The starting design was an antibody Fv set against an RsmD family RNA methyltransferase from Brevibacterium luteolum, with its loops lying across the target's strands and neighbouring turns. All structures and changes in binding described here were computed, not measured. Residues are numbered sequentially along each chain.

Target sequence: MDLIFADPPYPMPEAEVTAILDACVPLLRDPAALIVFERSSRSPEPRLPERLEVFRHKKVGETALWFLQLRE

Starting design: VH: EVQLVESGGGLVQPGGSLRLSCAASGFTFSSSYMHWVRQAPGKGLEWVARIYPDTGVTRYADSVKGRFTISADTSKNTAYLQMNSLRAEDTAVYYCAKDLRLGPGNFLDVWGQGTLVTVSS VL: DIQMTQSPSSLSASVGDRVTITCRASQDIESNFLTYLAWYQQKPGKAPKLLIYWEDELHSGVPSRFSGSGSGTDFTLTISSLQPEDFATYYCQQSLRLPPTFGQGTKVEIK

A model of the two together, with the target as the first chain:
């Protein structure tokens, strides 16, 4: 799987965000695989599981996009 | 520090063969796309090939398909470009380059100094 | 293949000048809110150096006088105050589609 788009529908505790992202890790099989994680532009950087890292962050209006990939 | 060192360039007749080497250090070689990019004298840059060393998956420019083979030896942290059936238009400085591991883009953050290949009668 | 066209092919400028170089892709190079554009600097006899990736991200160690901007198919590299070490040839590059392709280059020369 090359792309996962994560857009939780409600405010979510940071621990649940981390758990959802951790569950996505085994799905990232391709070297170019990424997660696009969307949250409010007022929210902080998501708390990532150890295996993930941010490679780009963008604000699009009231939305922030966090682009995640597997850490080496 | 990340380093790439090319070798193996030289003068060769049309139809001949050369093998270029790219010795890599200072990064996780197996999980970084490795590229060859060439530059004919006085001209711009042309991408040639890439490999993902861990899986051995390769891609080539149409201009070299069937004639060039990129490979990698993860035990030696070395990428290779085997060039067969060489033509005058293959004359160029050949650079190896490391892909930036910040996202899916093929952005080349570290380059070797290049090795000159001259194909001439 | 996606063609990358730079303008101008060359320019002459003085130290301290603001310099802009443009690059146009033959088709849109954005996907999933990522713009697959890089800029490289190359001096005679040397390998290219990555300056900017993802359109506007400065590579490590690149001076802040360099910046990238653009959208869709039209992109700009700006040097806010040209320094003596900036006289070089500059290339844009797309990597949305294989093969990755480079512009033909823009040579920045001392006036």
């Amino acid at each position: 799987m090359d792309l996962i788009f994560a857009d939780p529908p409600y405010p979510m505790p940071e621990a649940e965000v981390t758990a959802i992202l951790d569950a996505c890790v085994p799905l990232l099989r391709d070297p170019a695989a990424l997660i696009v994680f969307e949250r409010s532009s007022r929210s902080p950087e998501p708390r990532l599981p150890e295996r993930l890292e941010v490679f780009r962050h963008k604000k699009v209006g009231e939305t922030a996009l966090w682009f995640l990939q597997l850490r080496e | 520090e990340v380093q790439l060192v090319e070798s193996g360039g030289g003068l060769v007749q049309p139809g001949g063969s050369l093998r270029l080497s790219c010795a890599a250090s200072g990064f996780t070689f197996s999980s970084s796309y490795m590229h060859w990019v060439r530059q004919a004298p006085g001209k711009g840059l042309e991408w040639v090939a890439r490999i993902y060393p861990d899986t051995g998956v390769t891609r080539y420019a149409d201009s070299v398909k069937g004639r060039f083979t990129i490979s990698a030896d993860t035990s030696k942290n070395t990428a290779y470009l085997q060039m067969n059936s060489l033509r005058a238009e293959d004359t160029a400085v050949y650079y190896c380059a490391k892909d930036l591991r910040l996202g899916p883009g093929n952005f080349l953050d570290v380059w070797g100094q290049g090795t000159l290949v001259t194909v001439s009668s | 293949d996606i063609q990358m066209t730079q303008s101008p092919s060359s320019l002459s400028a003085s130290v301290g000048d603001r310099v802009t170089i443009t690059c146009r892709a033959s088709q849109d190079i954005e996907s999933n809110f990522l713009t697959y554009l890089a800029w490289y600097q190359q001096k005679p006899g040397k390998a290219p150096k990555l300056l900017i990736y993802w359109e506007d991200e400065l590579h490590s160690g690149v001076p802040s006088r360099f910046s990238g901007s653009g959208s869709g198919t039209d992109f700009t590299l700006t040097i806010s105050s040209l320094q003596p070490e900036d006289f070089a040839t500059y290339y844009c590059q797309q990597s949305l589609r294989l093969p990755p392709t480079f512009g033909q280059g823009t040579k920045v020369e001392i006036k």

In CDR-H3, heavy-chain R101 and G103 made backbone hydrogen bonds with target Q69, and R101 also engaged target L70 and E72. Heavy-chain L102 and P104 rested on target F55, and Y52 on target P31. Light-chain N32, F33 and L34 covered target L3, F55, L65 and F67, while light-chain W54, D56 and E57 surrounded target R56.

## Heavy-chain position 102

With heavy-chain L102R, the binder was predicted to hold the target more firmly. Leucine had only rested against target F55; arginine kept that contact and hydrogen-bonded to the F55 backbone, as its long chain and polar tip allow. Heavy-chain R101 also gained a salt bridge with target E53, and light-chain N32 reached target F5. This mutant became the parent.

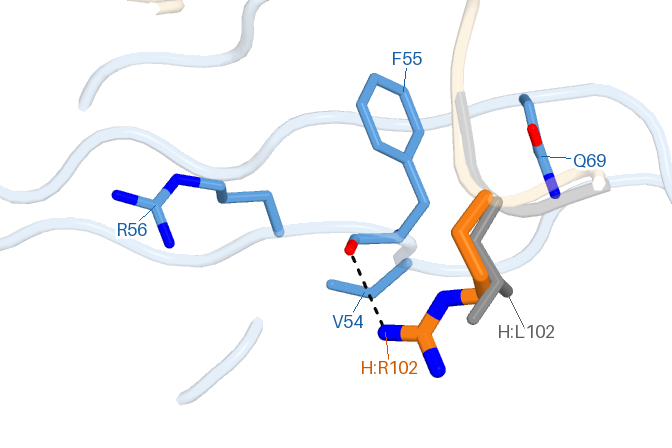
Heavy-chain L102R beside target F55 and Q69, with the old side chain gray, the new one orange and target residues blue. Throughout, dashed lines are the polar contacts of just the one model drawn; the text goes by what most predictions agree on, which may be fewer bonds.

## CDR-H3 and light-chain position 34

After heavy-chain R101G/G103L/P104F and light-chain L34F, predicted binding deteriorated sharply. No reliable pose emerged. In the parent, these residues had held target E53, F55, F67, Q69, L70 and E72. Losing the arginine while enlarging the other side chains may have spoiled the fit.

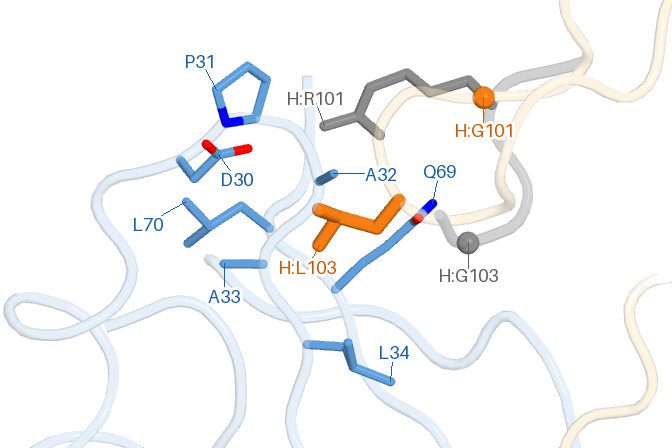
Heavy-chain R101G/G103L, overlaid on the parent's pose, near target P31, A32, Q69 and L70.

## Heavy-chain loops and light-chain position 32

Heavy-chain T28F/S31H/G103I with light-chain N32L probably left the binder far less tightly bound. The complex could not be modelled with confidence. Heavy-chain T28 and S31 had only grazed target E72, and light-chain N32 had met target F5. A branched isoleucine at heavy-chain 103, where the backbone bonded to target Q69, was one plausible obstacle.

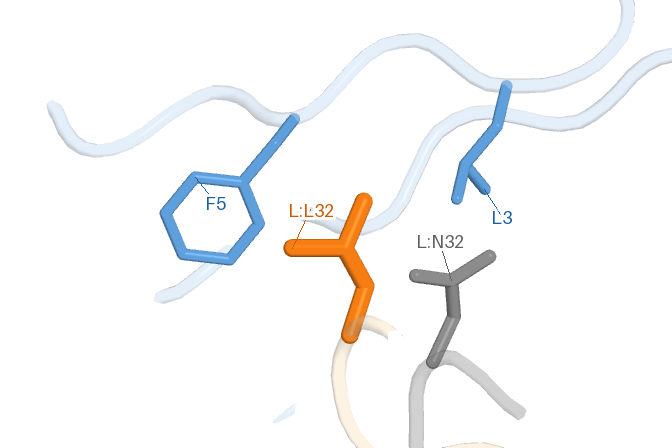
Light-chain N32L beside target L3 and F5.

## Heavy-chain loops and light-chain position 33

For heavy-chain T28R/S31T/G103A with light-chain F33L, binding was expected to be much weaker than the parent's. The CDR-H1 residues still only brushed target E72, but heavy-chain A103 lost the backbone bond to target Q69. Light-chain L33 stayed on target L65 and F67 without its backbone bond to target K58, and light-chain N32 left target F5. The lost hydrogen bonds may explain the decline.

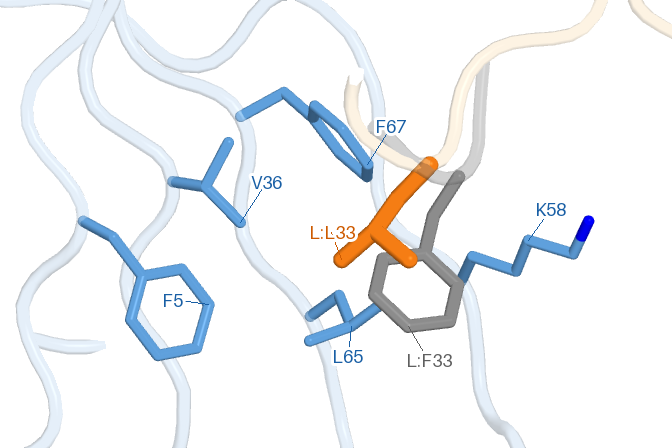
Light-chain F33L among target F5, V36, K58, L65 and F67.

## Aromatic and basic substitutions

Heavy-chain T28Y/R101Y/G103R with light-chain L34H made the binder stick far less tightly in the prediction. Its placement was uncertain. Tyrosine could not reproduce the salt bridge from heavy-chain R101 to target E53, and histidine put a polar ring where light-chain L34 had met target F55 and F67. Neither effect was isolated.

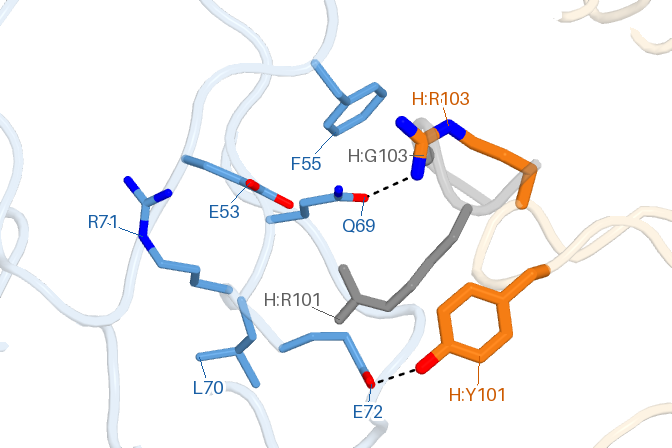
Heavy-chain R101Y/G103R near target E53, F55, Q69 and E72.

## Heavy-chain 103 and light-chain 33

The mutant carrying heavy-chain G103N and light-chain F33I was likely to bind much less avidly than the parent. The pose moved: heavy-chain N103 lay against target A32 instead of bonding to Q69, and light-chain I33 exchanged target K58 and L65 for V36, retaining F67. Heavy-chain Y52 left target P31, and R101 lost target L70. The disturbance thus spread beyond the mutated sites.

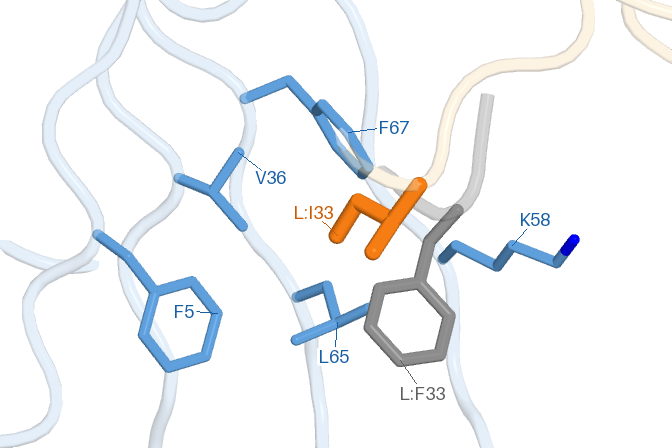
Light-chain F33I among target V36, K58, L65 and F67.

## Exchanging aromatic rings

With heavy-chain Y52F and light-chain F33Y, the modelled binder held the target about as firmly as before. Heavy-chain F52 still lay on target P31, and light-chain Y33 preserved the contacts with target K58, L65 and F67. A hydroxyl appeared to matter little at either site. The parent was retained.

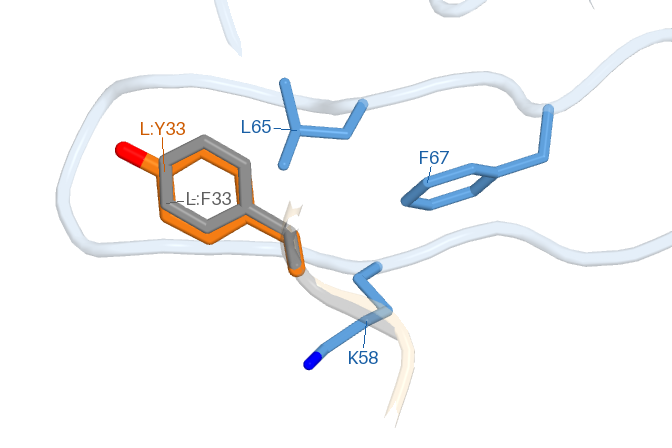
Light-chain F33Y beside target K58, L65 and F67.

## Lysine at light-chain position 33

Predicted binding after light-chain F33K remained comparable. Lysine kept the backbone bond to target K58 and lay against L65, presumably through its hydrocarbon stem. Its contact with target F67 disappeared, as did that of light-chain N32 with target F5. The ring therefore seemed dispensable, although the mutation was not carried forward.

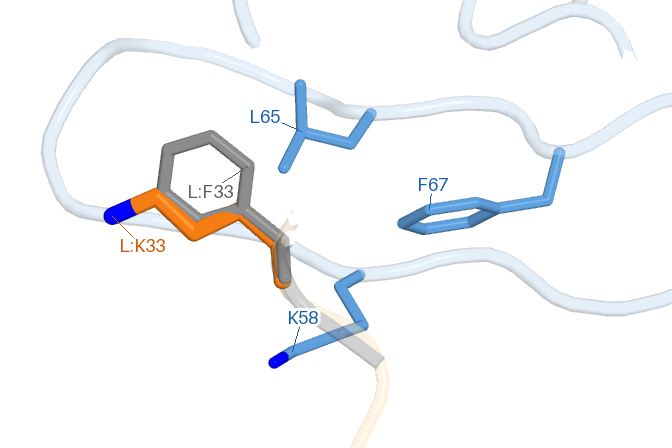
Light-chain F33K beside target K58, L65 and F67.

## Heavy-chain 102 and light-chain 31

Heavy-chain R102K with light-chain S31E probably left the binder gripping more tightly. The contacts did not explain this: lysine gave up arginine's hydrogen bond and only skimmed target F55 and Q69, while light-chain 31 had no stable contact before or after. The bond to the F55 backbone was apparently not essential. Both mutations passed into the new parent.

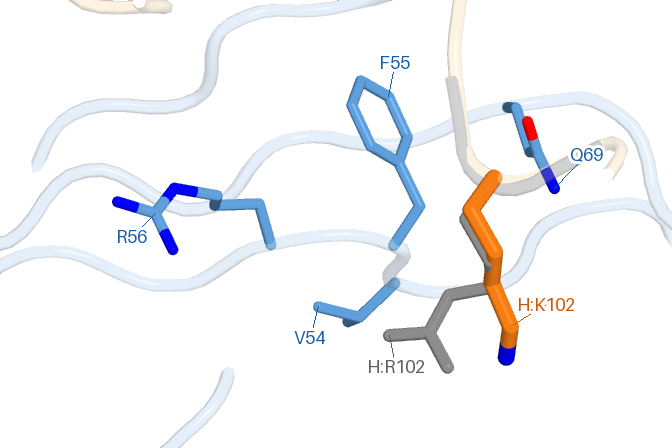
Heavy-chain R102K near target F55, R56 and Q69.

## Heavy-chain positions 31 and 101

For heavy-chain S31L/R101T, the expectation was far weaker binding than the parent's. Position 31 remained at the fringe of target E72, whereas the short threonine lost arginine's hold on target Q69 and E72. A new contact between heavy-chain P104 and target L34 did not compensate. Removal of the arginine was the likelier cause.

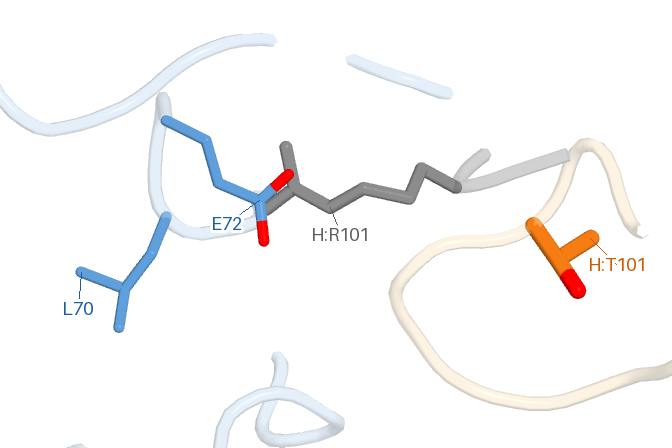
Heavy-chain R101T near target L70 and E72.

## CDR-L2 and the heavy chain

Heavy-chain Y52E/P104W with light-chain W54Q/E57V made the computed binder adhere much less tightly. No trustworthy arrangement was found. The mutations removed the rings that had met target P31, F55 and R56, put a bulky tryptophan in CDR-H3, and eliminated the salt bridge from light-chain E57 to target R56. Any of these could have contributed.

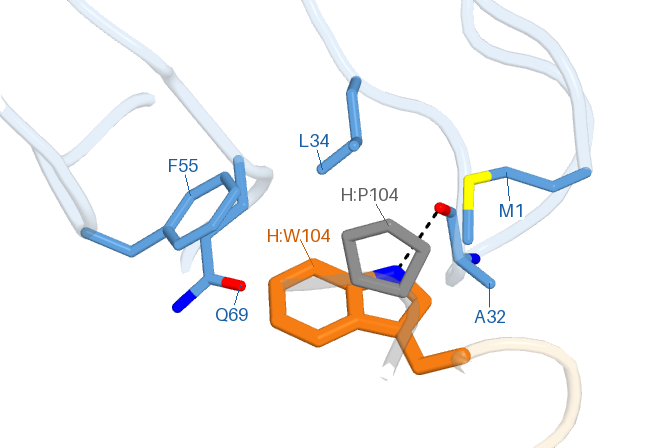
Heavy-chain P104W among target A32, L34, F55 and Q69.

## Alanine substitutions

The mutant with heavy-chain T58A and light-chain H59A was likely to bind about as well as the parent. Neither position touched the target consistently before or after, which fitted the neutral result. The parent stayed unchanged.

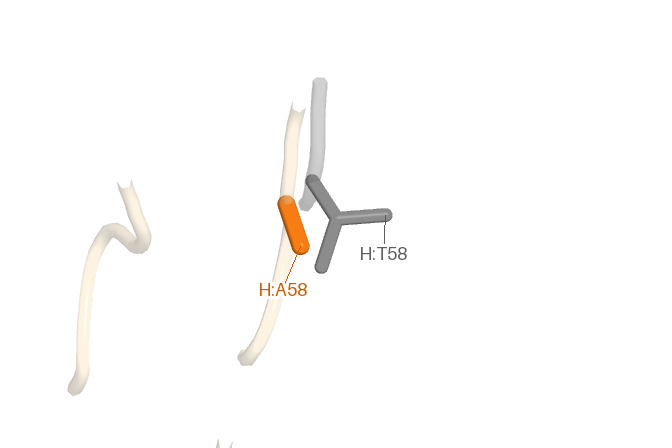
Heavy-chain T58A, with no target residue close enough to be drawn.

## Heavy-chain loops and light-chain position 56

With heavy-chain T28N/Y33K/G103F and light-chain D56N, the binder was predicted to hold the target far less firmly. Heavy-chain F103 kept the bond to target Q69 and reached P31 and A32, but the binder shifted. Heavy-chain R101 traded target Q69 and E72 for F55, and Y52 lost target P31. Light-chain N56 offered target R56 a hydrogen bond in place of a salt bridge. The added packing apparently could not offset these losses.

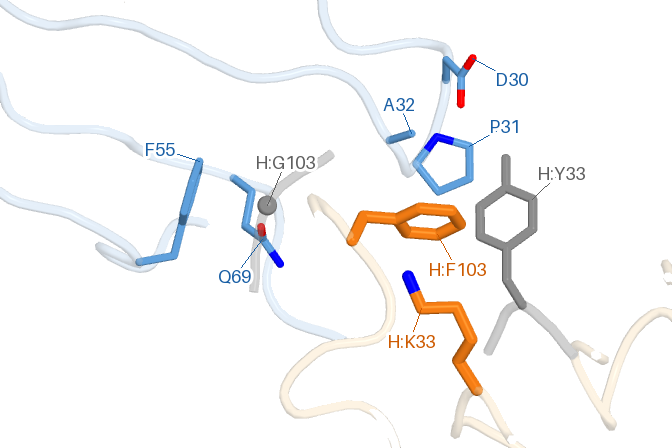
Heavy-chain Y33K/G103F near target P31, A32, F55 and Q69.

## CDR-L1 and the heavy chain

After heavy-chain S31D/G103I and light-chain N32L/F33Y, modelled binding deteriorated greatly. The pose was unresolved. Light-chain F33Y had been tolerated earlier, so suspicion fell more on heavy-chain G103I, beside target Q69, and light-chain N32L, beside target L3. That pair had also occurred in an earlier mutant without a settled pose.

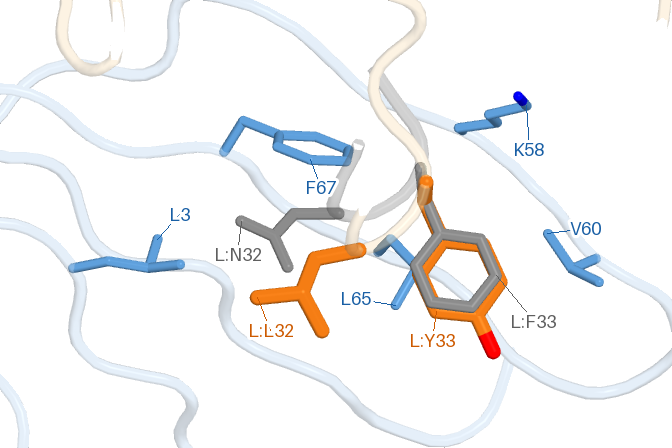
Light-chain N32L/F33Y near target L3, K58, L65 and F67.

## CDR-L3 and the heavy chain

Heavy-chain Y33R/N106D with light-chain L98S/P100W probably left the binder more tightly bound. Heavy-chain Y33 had grazed target P31, but none of the new residues made a lasting contact. An indirect effect on loop shape or chain pairing was possible, though the contacts gave no explanation. All these mutations entered the new parent.

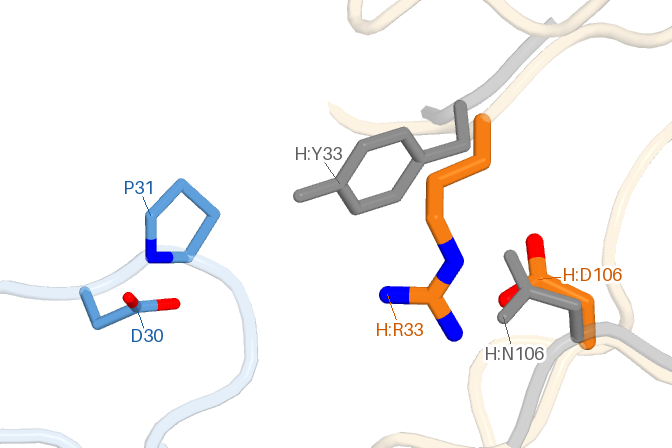
Heavy-chain Y33R/N106D with target D30 and P31.

## CDR-H1 and CDR-H3

For heavy-chain S31G/R101M/K102R/P104E, binding was expected to be much weaker than the parent's. Methionine kept the backbone bond to target Q69 but lost E53, L70 and E72, suggesting that length without charge was insufficient. Heavy-chain E104 left target F55 for M1 and A32, while positions 31 and 102 remained marginal. As the pose moved, heavy-chain Y52 lost target P31 and light-chain F33 lost its bond to target K58.

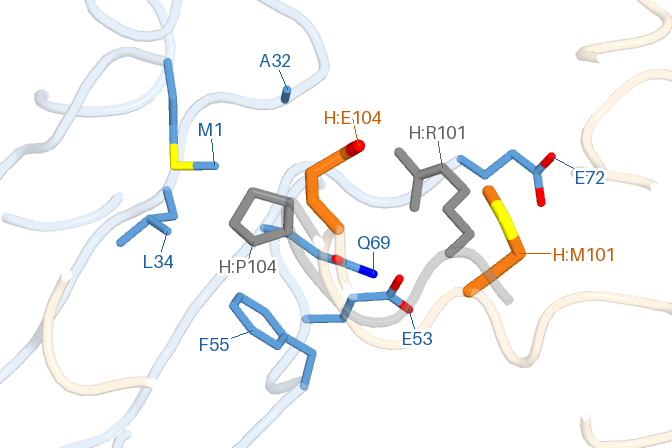
Heavy-chain R101M/P104E near target M1, A32, E53, F55 and Q69.

## Charged positions on both chains

Heavy-chain S31G/R101L with light-chain L34R/D56P made the predicted binder stick far less tightly. No dependable complex resulted. The mutations removed the charged partners of target E53 and, at light-chain 56, of target R56. They also placed arginine where light-chain L34 had met target F55, R56 and F67, possibly inviting repulsion.

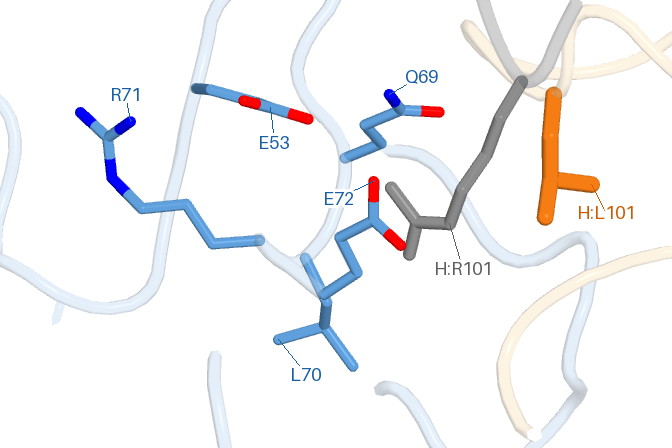
Heavy-chain R101L, overlaid on the parent's pose, near target E53, Q69, L70 and E72.

## The resulting design

The best design carried heavy-chain Y33R/L102K/N106D and light-chain S31E/L98S/P100W. It was predicted to bind far better than the starting design, through a confidently modelled interface.

Final design: VH: EVQLVESGGGLVQPGGSLRLSCAASGFTFSSSRMHWVRQAPGKGLEWVARIYPDTGVTRYADSVKGRFTISADTSKNTAYLQMNSLRAEDTAVYYCAKDLRKGPGDFLDVWGQGTLVTVSS VL: DIQMTQSPSSLSASVGDRVTITCRASQDIEENFLTYLAWYQQKPGKAPKLLIYWEDELHSGVPSRFSGSGSGTDFTLTISSLQPEDFATYYCQQSLRSPWTFGQGTKVEIK

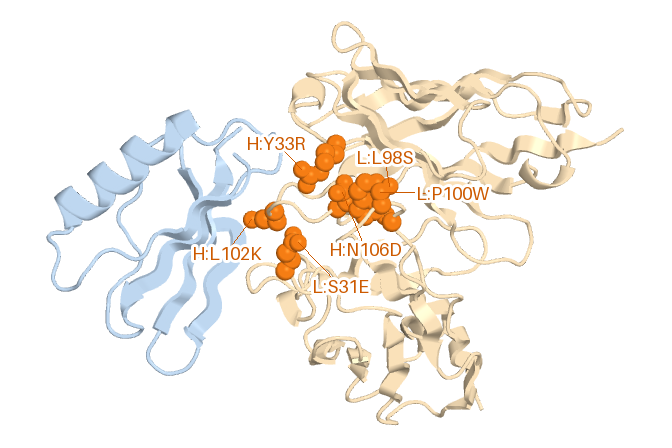
The final complex, with the target pale blue, the binder pale orange and side chains that differ from the start as orange spheres.

The predictions favored arginine at heavy-chain 101, reaching target E53, Q69, L70 and E72, and glycine at 103, bonding through its backbone to target Q69. Every mutant that replaced either fared far worse, although always alongside other mutations. A basic residue suited heavy-chain 102, and an aromatic ring served at heavy-chain 52 against target P31. Light-chain 33 accepted phenylalanine, tyrosine or lysine, each retaining target L65 and the backbone bond to K58.

Around target F55, R56 and F67, the models favored keeping compact nonpolar residues at heavy-chain 104 and light-chain 34, tryptophan at light-chain 54, and acids at light-chain 56 and 57, again on the evidence of combined mutations. They argued against crowding heavy-chain 103 and 104 or removing the charges that face target E53 and R56.